# Mutational analysis of a minibinder against an HTH cro/C1-type domain-containing protein

A tyrosine set among the leucine, methionine and charged side chains of one helix is the most distinctive residue of the site on this target, an HTH cro/C1-type domain-containing protein. The binder is a 93-residue minibinder, and each variant is compared with the current lead, the best design up to that point. All structures and outcomes are computed predictions, and no binding has been measured.

Target sequence: MAKIQSEIAYKAAMERIEELLPLVDDDTPLTDKNLIELDLLSGLVEEYEDEHYPIKVPSLVDVIKLRMYEMGINQAKLSELLGVSTSRVSDYLTGRSEPTLKVAREMSRKLNIDAHIVLGV

Starting binder sequence: MEEIREEIREEYRKLRKNGTLEEAKEFIKELGKKYLGYDPEDFGIDLKDDEEYEAYMIRVIEMLFGELDEEERERAELLQRLFRILFRLLRRR

Predicted complex (target, then binder):
Amino acid sequence: MAKIQSEIAYKAAMERIEELLPLVDDDTPLTDKNLIELDLLSGLVEEYEDEHYPIKVPSLVDVIKLRMYEMGINQAKLSELLGVSTSRVSDYLTGRSEPTLKVAREMSRKLNIDAHIVLGV
Amino acid sequence: MEEIREEIREEYRKLRKNGTLEEAKEFIKELGKKYLGYDPEDFGIDLKDDEEYEAYMIRVIEMLFGELDEEERERAELLQRLFRILFRLLRRR
Repeated sequence: MAKIQSEIAYKAAMERIEELLPLVDDDTPLTDKNLIELDLLSGLVEEYEDEHYPIKVPSLVDVIKLRMYEMGINQAKLSELLGVSTSRVSDYLTGRSEPTLKVAREMSRKLNIDAHIVLGV
Repeated sequence: MEEIREEIREEYRKLRKNGTLEEAKEFIKELGKKYLGYDPEDFGIDLKDDEEYEAYMIRVIEMLFGELDEEERERAELLQRLFRILFRLLRRR
């Protein structure tokens, strides 16, 4: 399978993607020549970007923050659920202290977060 | 489900013509609020960090489509891919 091997080729592929985007949408038939070309180029560009400009997956802390918002609980309530001080909850959520894996697993269980997010995979 | 996909499609079309990265970010923020009850600022997500916001966008769209009907999955996945490509292009402008 061909790979983009230079920044110049990457930029050329990006320019071609810009030309193709207006020609397709989600109603475009899968057999359309422009969609097929766009799909091929976007795959090549994604591989290049993943290697040279990786997008970070949200951290466990980020997911816990979103889950707290979904459940309508604040830091005081999270402190009660986990059995730790509100000061320690604040430290975890602001990044001043990181929870151990054991503590993170307990947060995942009480907040019902998927195991793969807990493990960082 | 068709309503969410239609809303994303219409915004994709607008943004690819004359959009900015900030308009795309605002759309994702409002979409997450409307359908998921999310507000990135309540969770300390830095709106100025383009990488952090792109990761947030991916998660929001993923959760929206994860609740949609399997029969429309192929079209929803294509729309998600198109919007993701658009977001990356706007990031580079």

## 1. R16->K + F43->Y

R16->K in binder helix 1 and F43->Y in a loop leave predicted affinity about the same. Both are conservative, preserving a positive charge and an aromatic ring. Neither this variant nor the starting design docks reliably, so contacts cannot be compared.

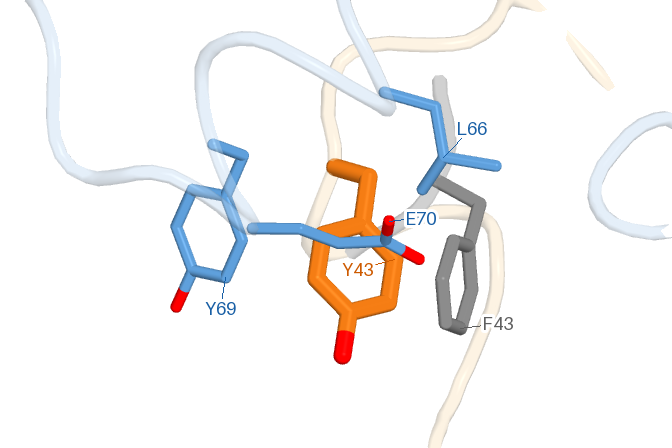
F43->Y, with the old side chain in gray, the new one in orange and target L66, Y69 and E70 in blue. Throughout, dashed lines are the polar contacts of just the one model drawn; the text follows the consensus of the predictions, so the two can differ.

## 2. E51->M + R59->Y

The pair E51->M + R59->Y is computed to be neutral. It replaces two opposite charges on binder helix 3 with bulky, uncharged side chains, and the binder's position remains uncertain.

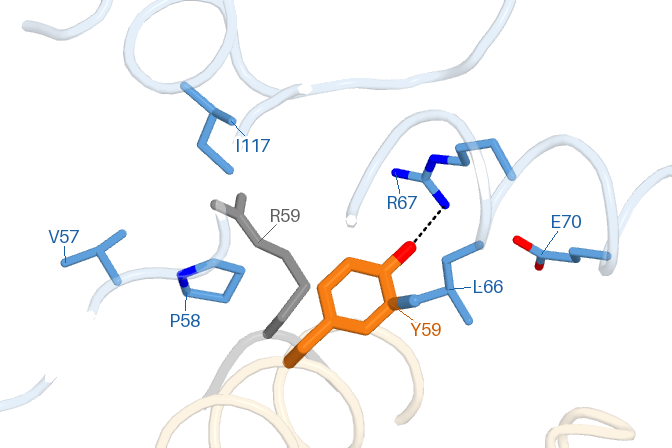
R59->Y with target P58, L66, R67 and E70.

## 3. Y38->V

Predicted affinity is essentially unchanged by Y38->V. This binder loop trades an aromatic ring for a small branched side chain, and the complex is still poorly defined.

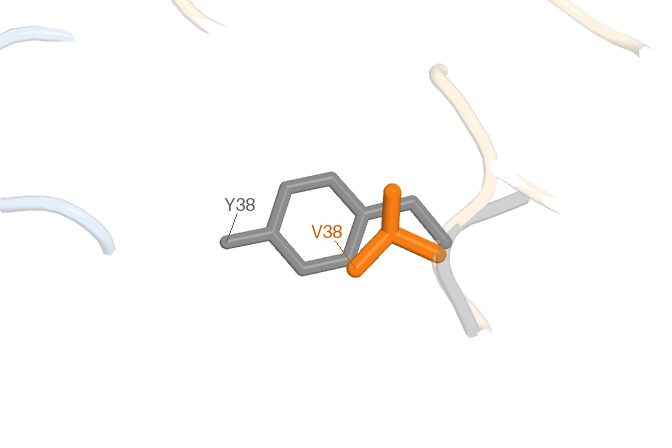
Y38->V, with the old binder overlaid on the new pose.

## 4. L79->P

L79->P is computed to be unfavorable. Proline cannot donate a backbone hydrogen bond and may distort binder helix 4, although there is no dependable interface to inspect.

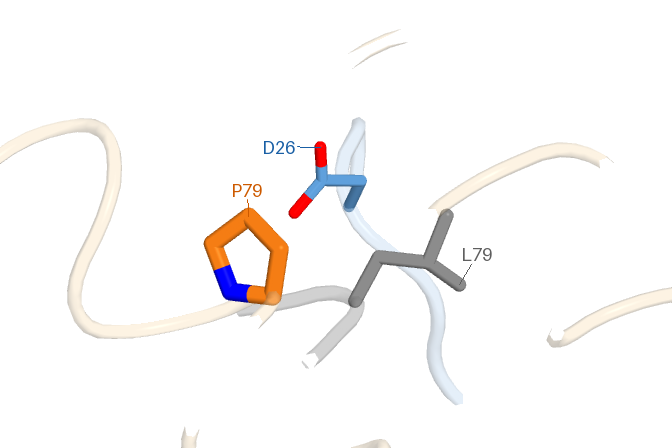
L79->P with target D26.

## 5. F43->Y + L78->K

Combining F43->Y with L78->K has little effect on predicted affinity. The binder gains a loop hydroxyl and a positive charge on helix 4 without settling into a reliable orientation.

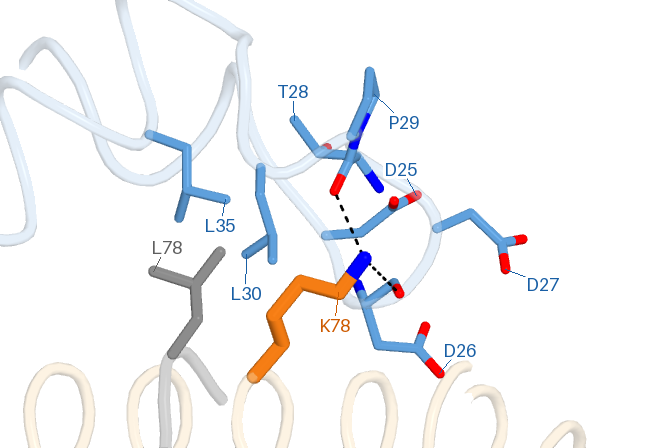
L78->K with target D25, D26, D27 and L35.

## 6. F43->Y + R81->K

F43->Y + R81->K is also computed to be neutral. Lysine preserves the charge on binder helix 4, and docking remains unresolved. The starting design is still the current lead.

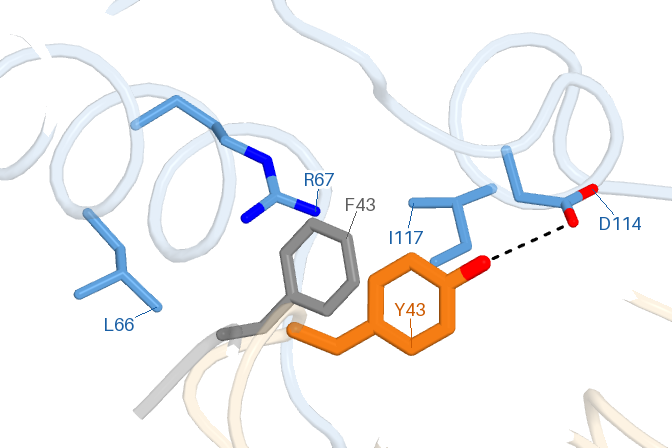
F43->Y with target L66, R67, D114 and I117.

## 7. E51->A + E52->A

Predicted affinity increases with E51->A + E52->A, both in helix 3. The binder now takes a defined pose, with its A51 against target K56 and its A52 making no lasting contact. Removing two negative charges may ease repulsion from the acid-rich site, and alanine may stabilize the helix, but the two mutations' effects cannot be separated. Both are carried forward.

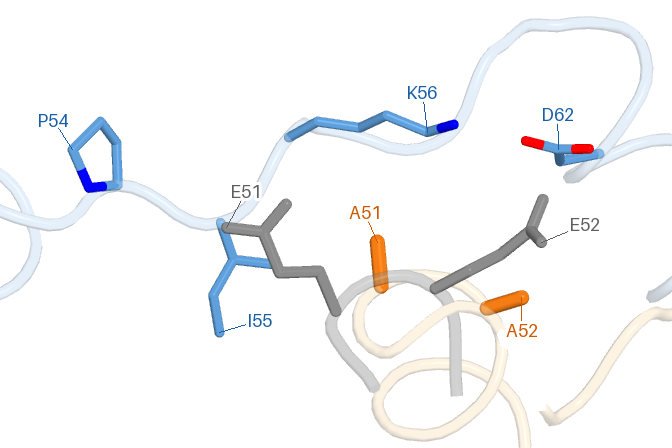
E51->A + E52->A with target P54, I55, K56 and D62.

## 8. I45->Q

The loop mutation I45->Q is computed to be unfavorable. Isoleucine nestles against target K65, L66 and Y69, whereas glutamine holds none of them. The binder shifts: its F87 leaves target I55, its A51 meets that residue, and its L86 reaches target L21. A nonpolar side chain at position 45 appears to anchor the loop, and I45 is retained.

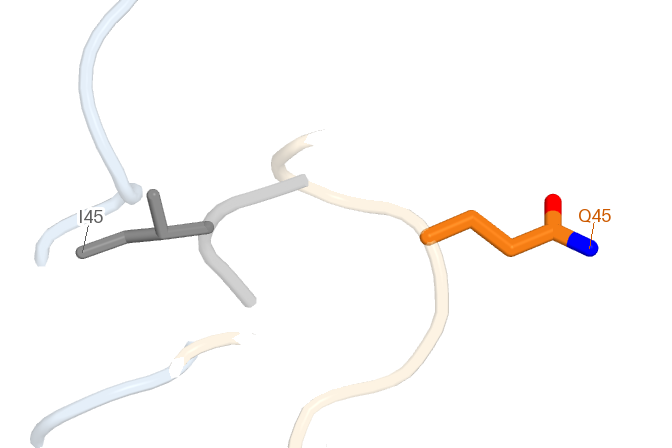
I45->Q, with the old binder overlaid on the new pose.

## 9. E2->S + R16->A

With E2->S + R16->A, predicted affinity increases sharply. Binder position 2, near the N terminus, has no persistent contact before or after. On helix 1, binder R16 hydrogen-bonds to the backbone of target L21, P22 and V24; alanine gives up those bonds but keeps the packing against L21 and P22.

Elsewhere, binder R9 now meets target D25, binder Y56 meets target L66, and the backbone of binder G44 hydrogen-bonds to target K65. A smaller residue at position 16 may let the binder seat better, though the loss of charge at position 2 could also contribute. This variant becomes the current lead.

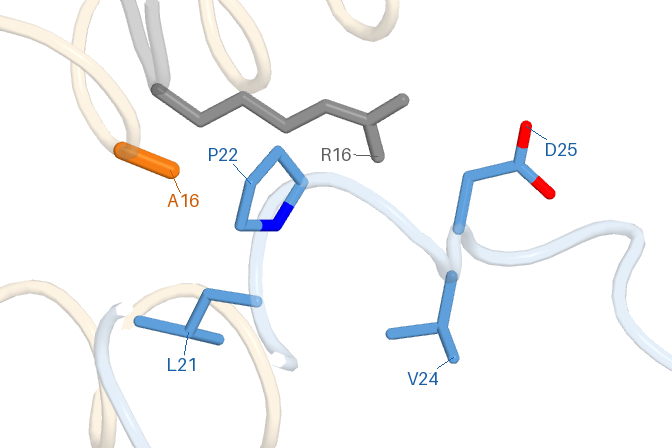
R16->A with target L21, P22, V24 and D25.

## 10. L36->P

Predicted affinity decreases with L36->P in binder helix 2. Leucine grazes target Y69, and proline loses even that. Binder I45 also parts from target K65, and binder Y56 from target L66, suggesting that proline disturbs the helix and the following loop. The mutation is dropped.

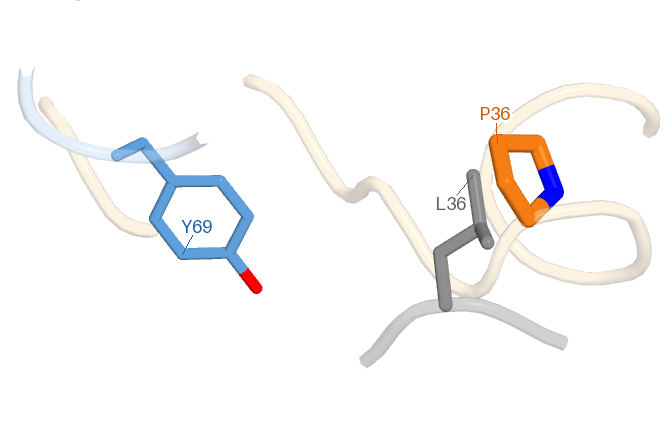
L36->P with target Y69.

## 11. Y38->R

Y38->R is computed to be favorable. The binder's loop tyrosine simply rests against target Y69. Arginine keeps that contact, extends to target G72 and hydrogen-bonds to the backbone of target Y69 and E70, while its own backbone also bonds to Y69. Carbonyls exposed at the end of a helix suit a positively charged donor, which plausibly explains the gain. R38 joins the current lead.

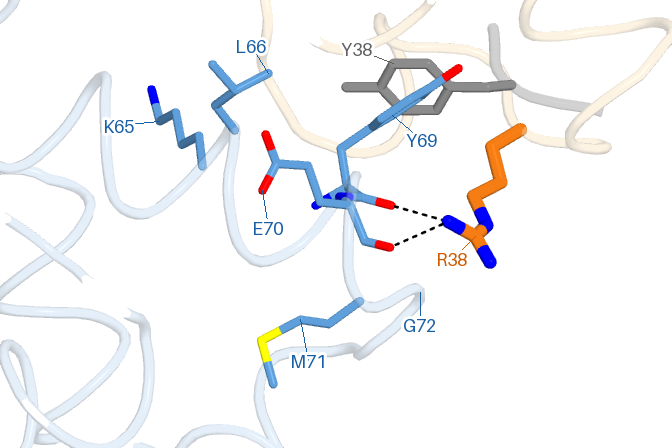
Y38->R with target Y69, E70, M71 and G72.

## 12. L82->G + L86->Y

A large decrease in predicted affinity follows L82->G + L86->Y in binder helix 4. Leucine 82 lies against target D25, whereas glycine only skims target L21. Position 86 brushes L21 as either leucine or tyrosine. Binder Y12 loses its packing on target L21, while binder R75 gains contact with target D27. Glycine may leave a gap and weaken the helix, but the bulkier tyrosine could share the blame. Neither is kept.

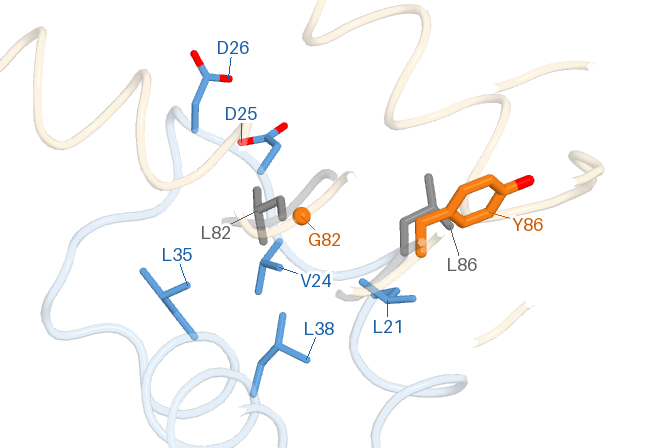
L82->G + L86->Y with target L21, V24, D25 and L38.

## 13. V60->Y

V60->Y, in binder helix 3, is computed to be unfavorable. Both side chains make only marginal contact with target Y69. Binder L36 closes on Y69, and target K56 gains a salt bridge with binder D49 and packing with binder A51. However, binder R5 loses its packing on target D26, as does binder F87 on target I55. The larger ring may push the binder out of its preferred fit, and V60 stays.

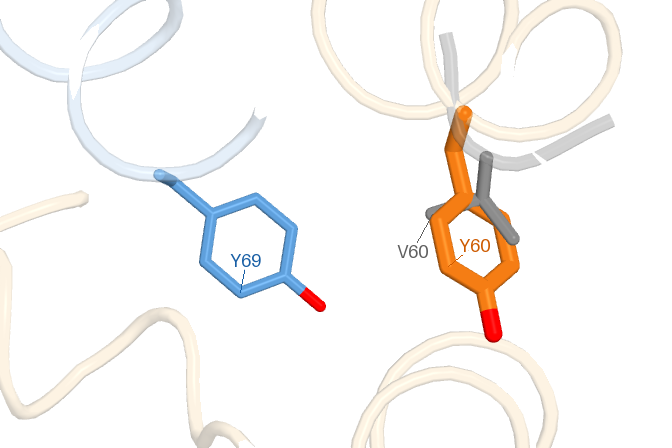
V60->Y with target Y69.

## 14. R59->Y + L89->R

Predicted affinity decreases steeply for R59->Y + L89->R. On binder helix 3, tyrosine preserves packing with target L66 and E70 and removes a like-charge approach to target R67, but forfeits the salt bridge to E70. On helix 4, arginine exchanges leucine's packing against target M14, E18 and L21 for a salt bridge to E18.

Binder R13 gains a hydrogen bond to the target L21 backbone and binder L82 reaches target L38, while binder R38 leaves target G72. Lost nonpolar packing and the lost salt bridge are both plausible causes. Variant 2 also contains R59->Y but lacks a defined pose, so it cannot decide between them. The current lead stands.

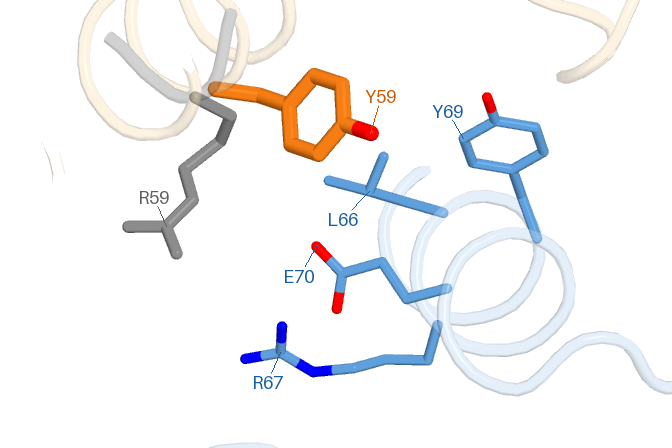
R59->Y with target L66, R67, Y69 and E70.

## 15. A55->N

The helix 3 mutation A55->N is computed to be unfavorable. Alanine lightly touches target L66, and asparagine adds only a glancing contact with target P58. Contacts elsewhere change as in variant 13, including the lost packing on target D26 and I55, and binder V60 also settles against target Y69. The shared pattern suggests that extra bulk here disturbs distant parts of the interface. A55 is retained.

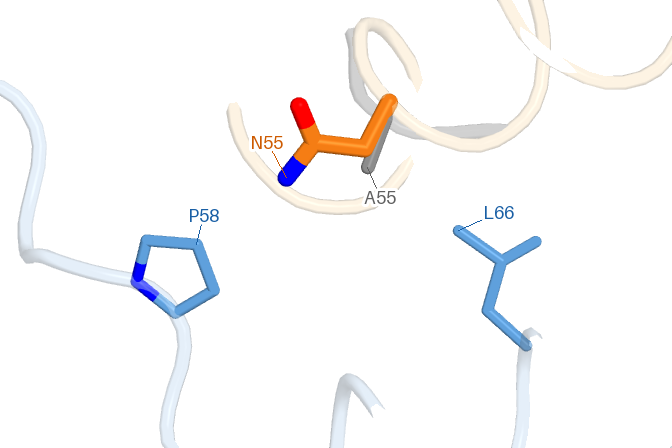
A55->N with target P58 and L66.

## 16. Y12->I + L82->R

Y12->I + L82->R is computed to be strongly unfavorable. On helix 1, binder Y12 hydrogen-bonds to the target L21 backbone and lies against target L21 and D25; isoleucine has no hydroxyl and scarcely reaches L21. On helix 4, binder R82 keeps leucine's contact with D25 and adds target L21 and V24. Losing the tyrosine may be costly, as may placing a charge among nonpolar residues. Both mutations are discarded.

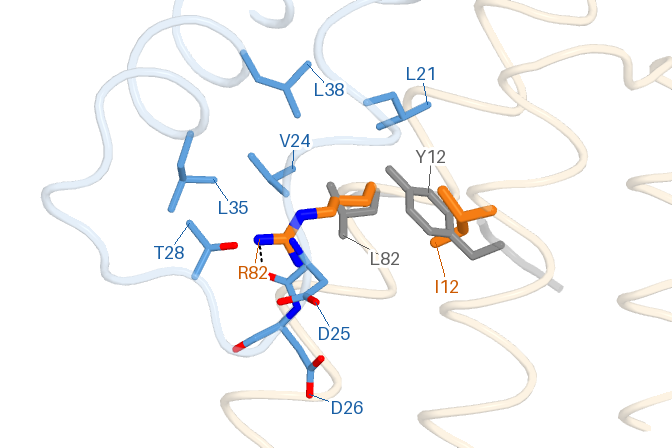
Y12->I + L82->R with target L21, V24, D25 and L38.

## 17. L36->E

With L36->E in binder helix 2, predicted affinity decreases greatly. Glutamate, like leucine, only grazes target Y69, so the local contacts do not explain the size of the effect. Binder F87 and R91 both lose target I55. Together with variant 10, this suggests that L36 supports the binder's shape, and it is kept.

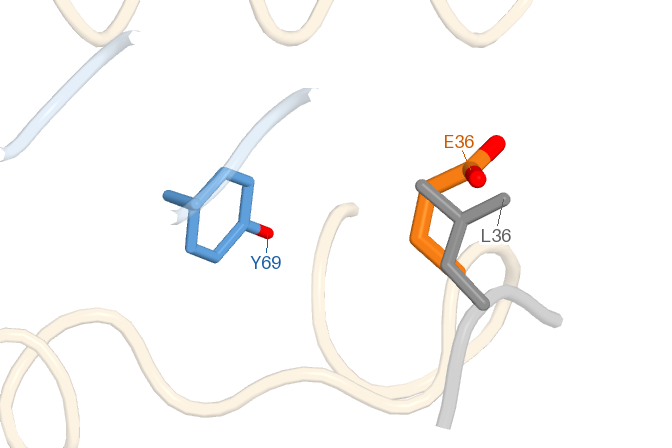
L36->E with target Y69.

## 18. R38->E

The charge reversal R38->E is computed to be highly unfavorable. Glutamate still rests on target Y69, but this loop position loses its hydrogen bonds and its contact with target G72. Binder P40 and F43 lose their packing on target Y69 and M68, respectively, and binder Y56 loses its hydrogen bond to Y69. A carboxylate cannot donate hydrogen bonds to backbone carbonyls and may be repelled by target E70. The neutral result for valine in variant 3 is compatible with this reading, since that exchange involves no charge and no defined pose.

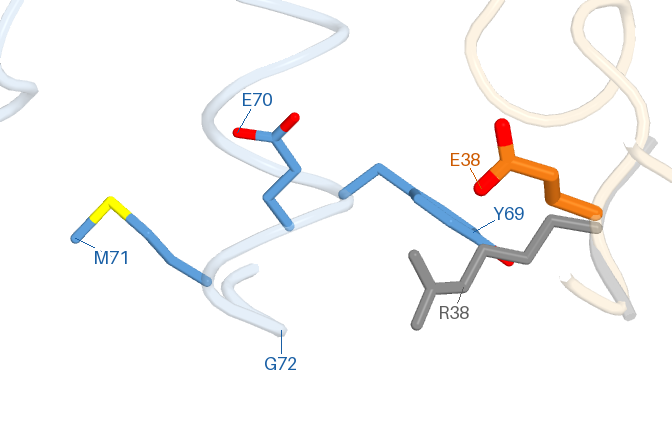
R38->E with target Y69, E70, M71 and G72.

## Final design

Variant 11 is the best overall, carrying E2->S + R16->A + Y38->R + E51->A + E52->A. Its predicted affinity is far above that of the starting design, and its interface is modelled with confidence.

Final binder sequence: MSEIREEIREEYRKLAKNGTLEEAKEFIKELGKKYLGRDPEDFGIDLKDDAAYEAYMIRVIEMLFGELDEEERERAELLQRLFRILFRLLRRR

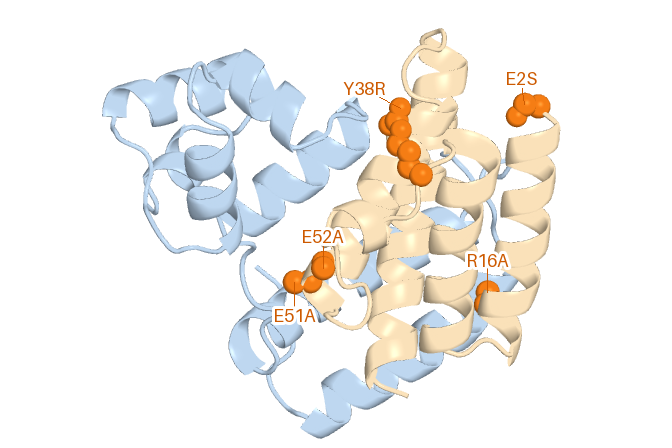
The final complex, with the target in pale blue, the binder in pale orange and side chains that differ from the start as orange spheres.

## What the target wants from a binder

The predictions favor a binder that surrounds target Y69, with arginine at position 38 to bond to the helix end, a nonpolar anchor at 45, and support from binder P40, F43, Y56 and M63. Around target L21, they favor retaining binder Y12, L82, I85 and L89, with a small residue at 16, although the evidence here comes from paired mutations or contacts alone.

The modelled interface also matches target acids with basic side chains. Binder R5, R9 and R13 pair with the target's D25–D27 loop, and binder R59 with target E70. Binder R81, R84, R88 and R93 collectively engage target D39, E46, E49, D50 and E18. Uncharged residues at binder positions 2, 51 and 52 fit the same pattern.

The predictions argue against glutamate at binder position 36 or 38, proline at helical positions 36 and 79, glutamine at 45, and added bulk at 55 or 60.